Student: A tyrosine stands out among the helices of this site. The target is an aspartyl/asparaginyl/proline hydroxylase domain-containing protein from unclassified Verrucomicrobiota, and the binder has 64 residues.

Target: MSFLNSNAFTFLYPLEDYWKEIRAEYDAMASSSVKWQEPIHNGKWDVIGFRFLDQDLPENKLRAPITSAICDSIPGIHTYGFSIMKPGCEIHPHVGYSNKVLRGHLGLYSNPHSALKVGEDIRGWKEGEVFVFDDTTLHSAWNRGETTRVILLFDFDKS

Starting binder: MLTRKEQFIQQLESVLQKKEQEIIEIIENNSPDDPEAQEKIKYILEFMEYISQFILKLAFKENR

Tutor: That is target Y18, beside a nonpolar stretch including P14, L62, P65, A69 and I70, bordered by charged residues. Two binder helices lie across it. Every structure and binding effect here is predicted, not measured.

Student: With the starting binder as the reference, is E46K/F54L a predicted gain or a loss?

Tutor: Seemingly a wash. K46 rests on target L62 as the glutamate does, while L54 gives up the ring's contact with target Y18 and just grazes A69. The reference stays.

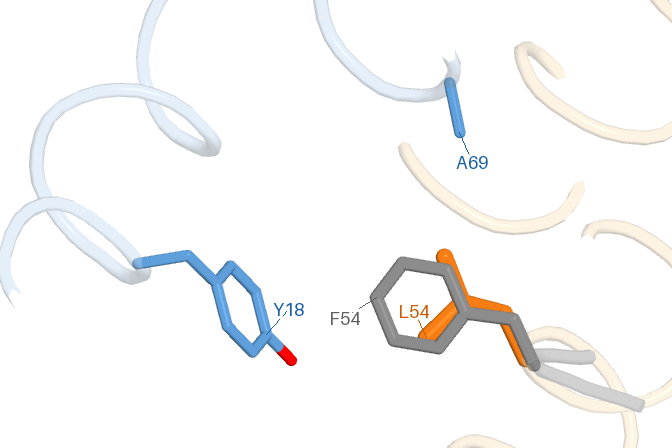
F54L near target Y18 and A69, with the old side chain gray, the new one orange and target residues blue. These views use one predicted model apiece and draw its polar contacts as dashes; the text counts only contacts that most of the models share.

Student: Would you expect K18L/F47Q to destabilise the complex?

Tutor: Yes, severely, by prediction; no reliable pose emerges. Binder K18 has no steady contact, but F47 lies against target K61, S68, A69 and D72, so losing its ring is the likelier cause.

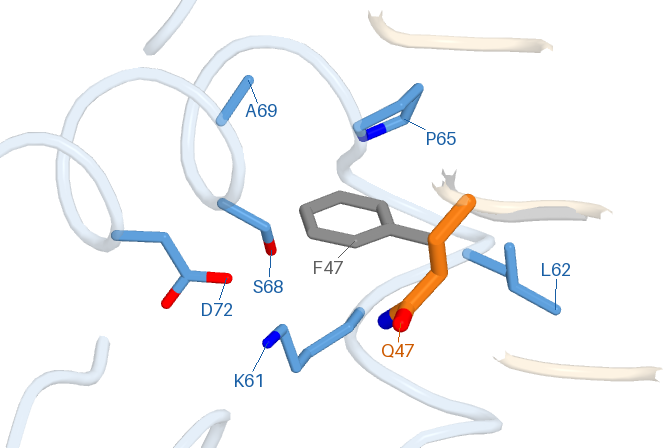
F47Q amid target K61, S68, A69 and D72.

Student: Is R4Q/F54L predicted to bind weaker or stronger than the reference?

Tutor: Much weaker, most likely. Binder R4 packs against target Y13 and forms a salt bridge with D17; neutral Q4 touches P58 instead. L54 meets target A69. Since F54L is tolerated alongside E46K, I suspect the missing arginine.

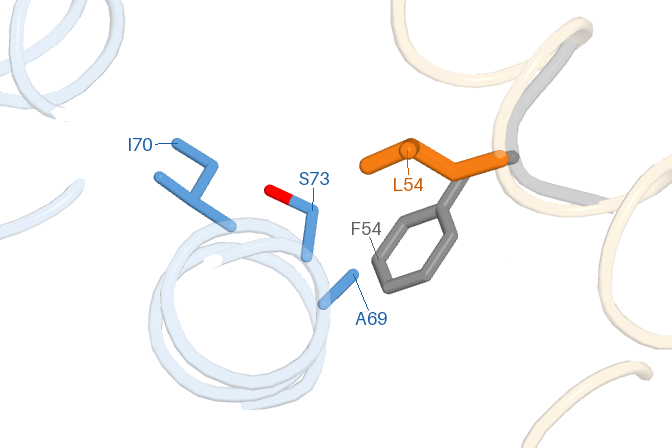
F54L beside target A69, I70 and S73.

Student: Is F8V/F47R a gain or a loss?

Tutor: A large predicted loss, with no trustworthy placement. Valine may be too short to reach target P14, Y18 and I70 as binder F8 does, and R47 would bring positive charge near target K61. Either could be responsible.

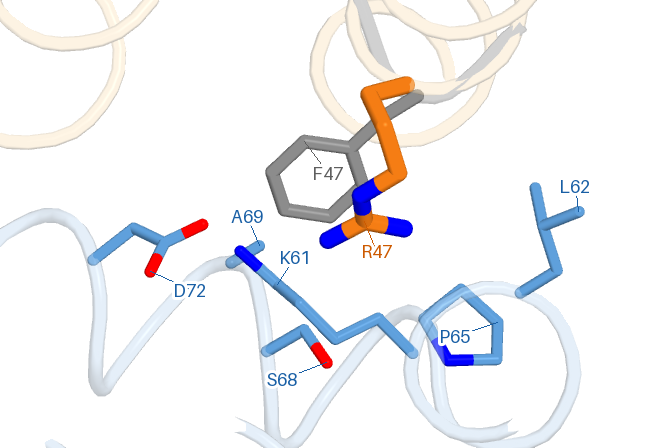
F47R near target K61, S68, A69 and D72.

Student: Does F8Y/E46L destabilise the complex?

Tutor: Very much so, in the prediction, and the pose is uncertain. Y8 may push a hydroxyl into the nonpolar patch at target P14 and I70, though the substitution facing target L62 could also contribute.

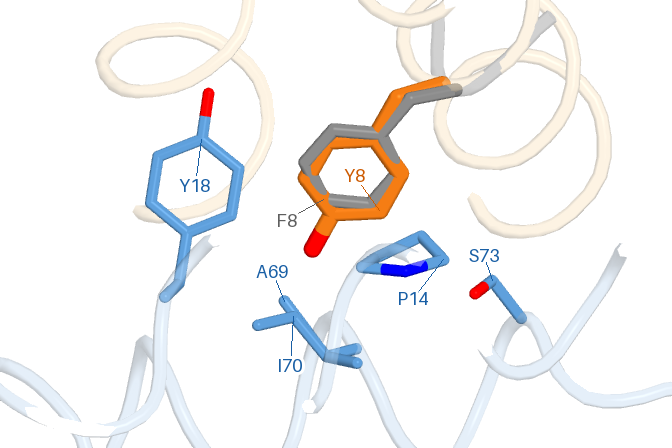
F8Y beside target P14, Y18 and I70.

Student: Is the modelled binding of K19V/F54N weaker or stronger?

Tutor: Far weaker, most likely, with no dependable pose. Valine cannot make binder K19's salt bridges to target D56 and D72, and small, polar asparagine is probably a poor substitute for the ring against target Y18.

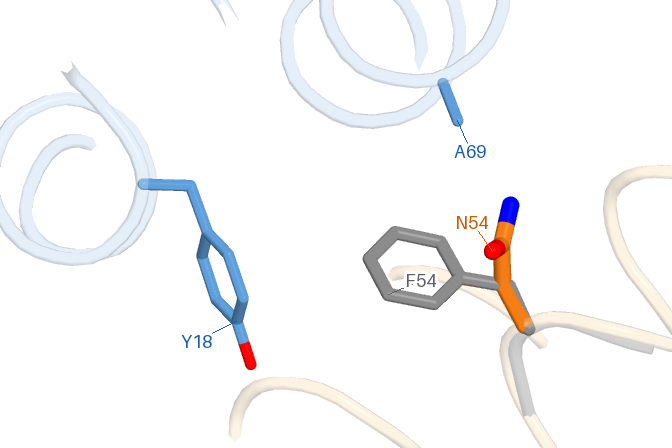
F54N near target Y18 and A69.

Student: Would you call F47A/Y50G a gain or a loss?

Tutor: A heavy predicted loss; the binder finds no convincing position. It sheds the rings covering target S68 and A69, and P65 and I66. Glycine may also loosen its second helix.

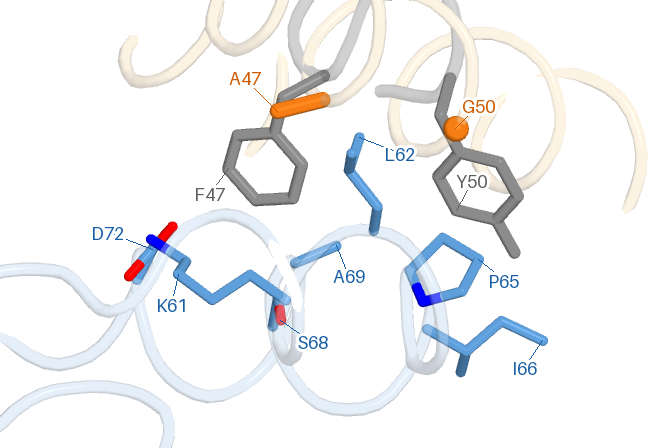
F47A/Y50G facing target P65, I66, S68 and A69.

Student: Would you expect F8L/Y43F to destabilise the complex?

Tutor: Yes, it is likely much less stable. L8 keeps target P14 and Y18 but loses I70. Binder L58 gains target Y18, while binder Q11 leaves target F11. F43 still packs on target P58, E59 and L62, but lacks the hydroxyl to hydrogen-bond with E59.

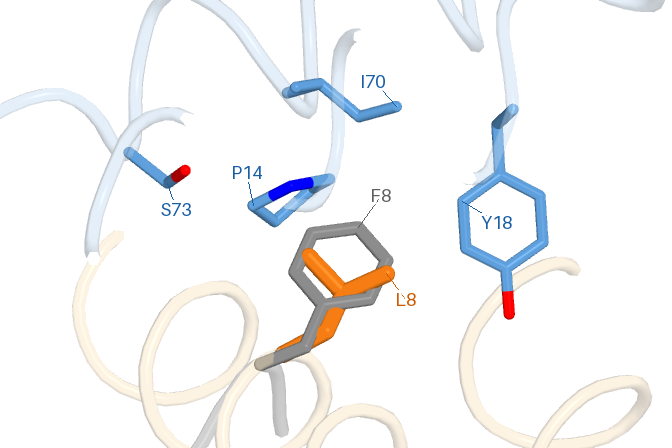
F8L beside target P14, Y18 and I70.

Student: Is K18R/Y50V expected to bind weaker or stronger?

Tutor: Weaker, most likely. R18 adds a hydrogen bond to the backbone of target D72, but V50 holds only target P65, losing I66. Short, branched valine may cover too little surface, and it is unfavorable in helices.

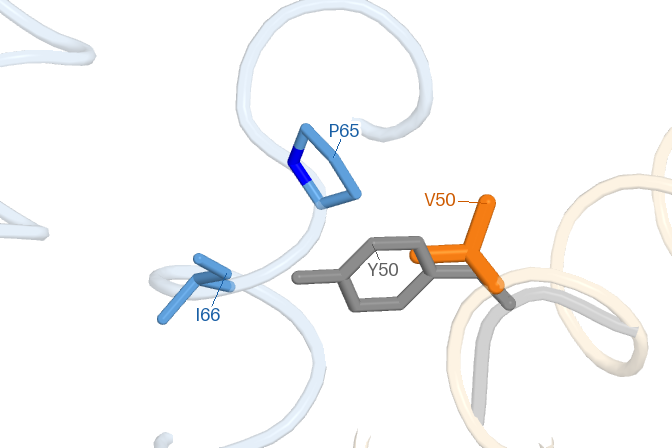
Y50V facing target P65 and I66.

Student: Is F8L/F47Y a predicted gain or a loss?

Tutor: Seemingly a gain, and it becomes the reference. Y47 still packs against target K61 and S68, and now hydrogen-bonds to D72 and the backbone of S68 and A69. Binder I51 gains target A69, and L8 again trades away target I70. Because F8L also appears in a losing mutant, the new hydroxyl is the likelier benefit, though neither substitution is tested alone.

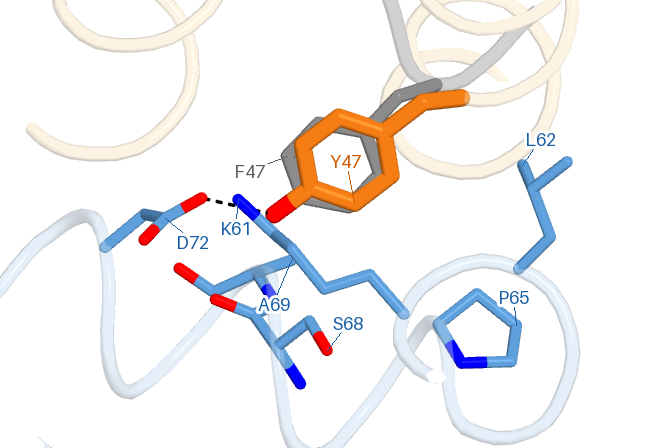
F47Y among target K61, S68, A69 and D72.

Student: Would you expect R4K/F54N to destabilise this complex?

Tutor: Yes, greatly, according to the prediction, which gives no reliable pose. In this reference, binder F54 covers target Y18, I66 and I70, a greasy surface ill suited to asparagine. K4 keeps the charge, but may not reproduce arginine's fit against target Y13 and D17.

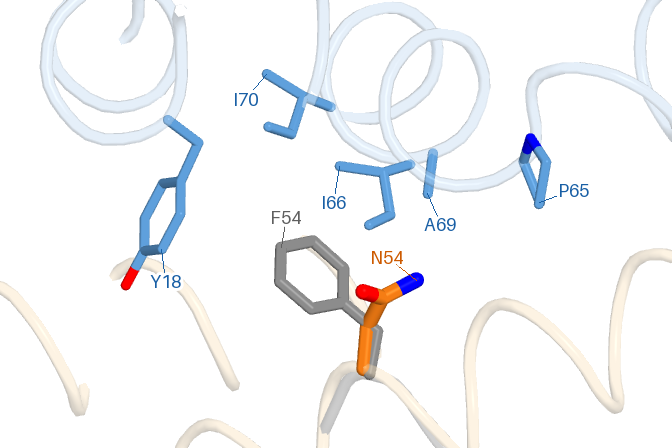
F54N near target Y18, I66 and I70.

Student: Is the computed binding of Y50L/K61E weaker or stronger than that of the reference?

Tutor: Stronger, most likely, so both substitutions carry forward. L50 preserves the tyrosine's contacts with target L62 and P65, suggesting that a ring is unnecessary there. Binder K61, in a loop, has no steady partner, whereas E61 hydrogen-bonds to target Y18. Binder Y43 also gains a hydrogen bond to target D56, while Q11 loses one to target S73. The credit cannot be divided.

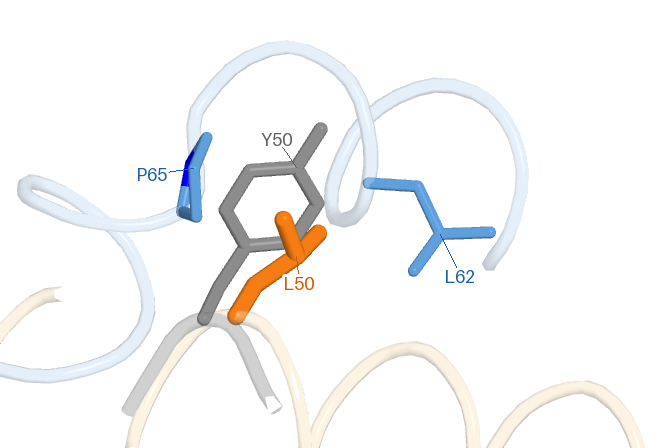
Y50L against target L62 and P65.

Student: Is L12M/Y47N a gain or a loss?

Tutor: A large predicted loss, without a credible pose. Asparagine can hydrogen-bond, but probably lacks the tyrosine's reach and packing surface at target S68, A69 and D72. M12 may also disturb the leucine's fit on target A69.

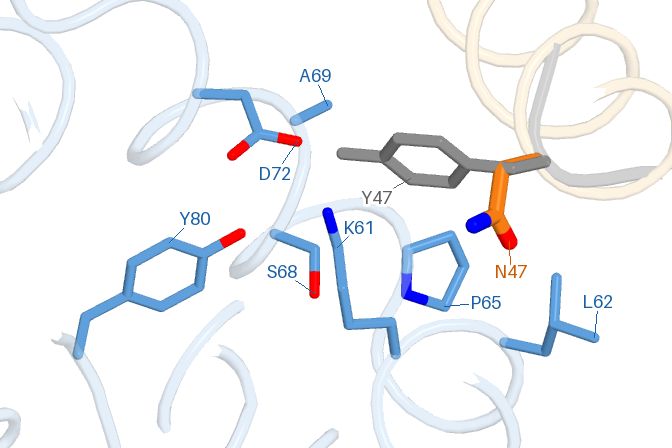
Y47N near target K61, S68, A69 and D72.

Student: Is I51W/R64Y expected to destabilise the complex?

Tutor: Yes, it is likely far less stable. W51 spreads from target A69 onto S68 and D72, perhaps crowding binder Y47, which loses its hydrogen bond to the A69 backbone. Y64 keeps neither the arginine's packing on target Y18 nor its salt bridge with E21. Binder Y43 loses its hydrogen bonds too.

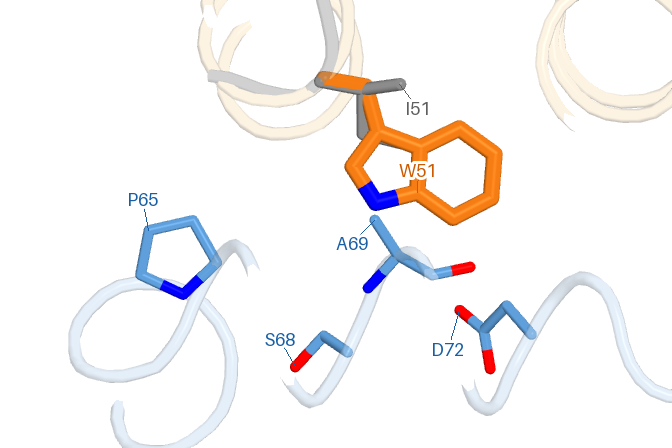
I51W beside target S68, A69 and D72.

Student: Is Q11F/Y43R predicted to bind weaker or stronger?

Tutor: Much weaker, most likely. Binder F11 packs on target D72 and S73, where the glutamine only skims the surface. R43 pairs with target E59, giving up the tyrosine's hydrogen bonds to target D56 and K61 and its packing on P58 and L62. The pose shifts, and binder L12 and V15 lose their contacts, so the new ones seem poor compensation.

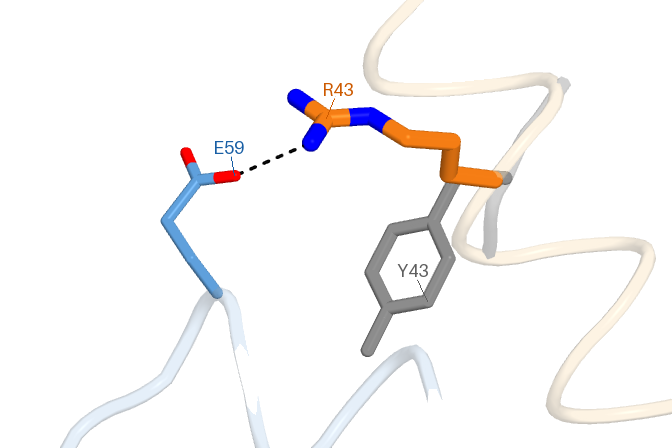
Y43R near target E59.

Student: Is Y47E/R64Q a predicted gain or a loss?

Tutor: Seemingly a loss. E47 forms a salt bridge with target K61, but drops the tyrosine's hydrogen bonds and sits near target D56 and D72, which probably repel it. Q64 loses the arginine's hold on target Y18 and E21.

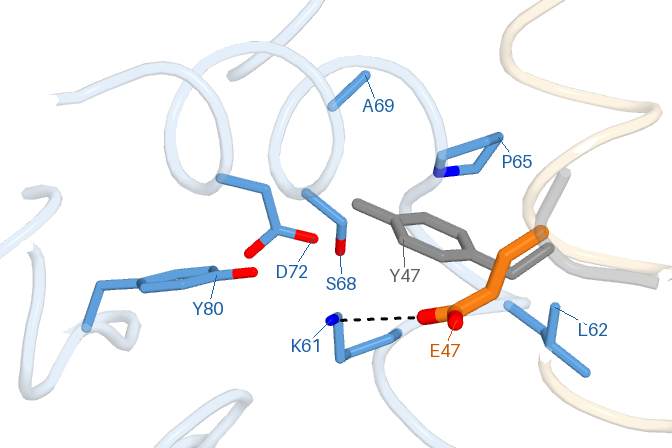
Y47E among target K61, L62 and D72.

Student: Which design comes out best overall?

Tutor: The one carrying F8L/F47Y/Y50L/K61E, predicted to bind far better than the start, with a confidently modelled interface.

Final binder: MLTRKEQLIQQLESVLQKKEQEIIEIIENNSPDDPEAQEKIKYILEYMELISQFILKLAFEENR

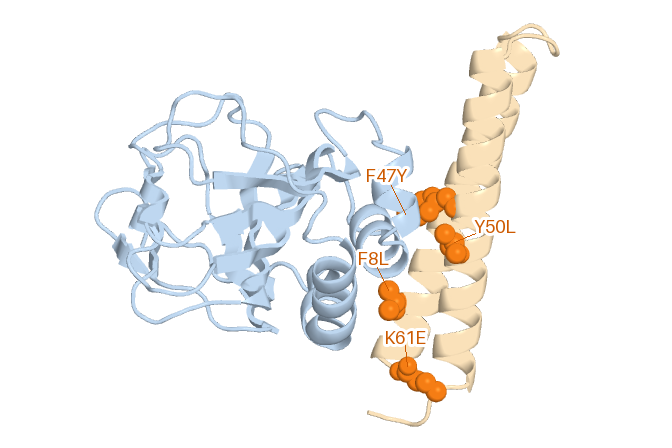
The final complex, with the target pale blue, the binder pale orange and the substituted side chains as orange spheres.

Student: What does this target want from a binder?

Tutor: Paired substitutions leave individual roles uncertain, but the predictions favor tyrosine at binder position 47, combining packing with hydrogen bonds around target S68, A69 and D72, and another at 43 beside target D56 and K61. They favor nonpolar binder side chains along the site: L8 on target P14 and Y18, L12 and I51 on A69, L50 on L62 and P65, and F54 on I66 and I70. At the edges, they favor binder R4, K19 and R64 opposite target D17, D56 and E21 respectively, with binder E61 hydrogen-bonding to target Y18.

They disfavor mutants with a nonaromatic residue at binder position 47, glycine or valine at 50, tryptophan at 51 or asparagine at 54, and those that give up the edge salt bridges or the tyrosine at 43.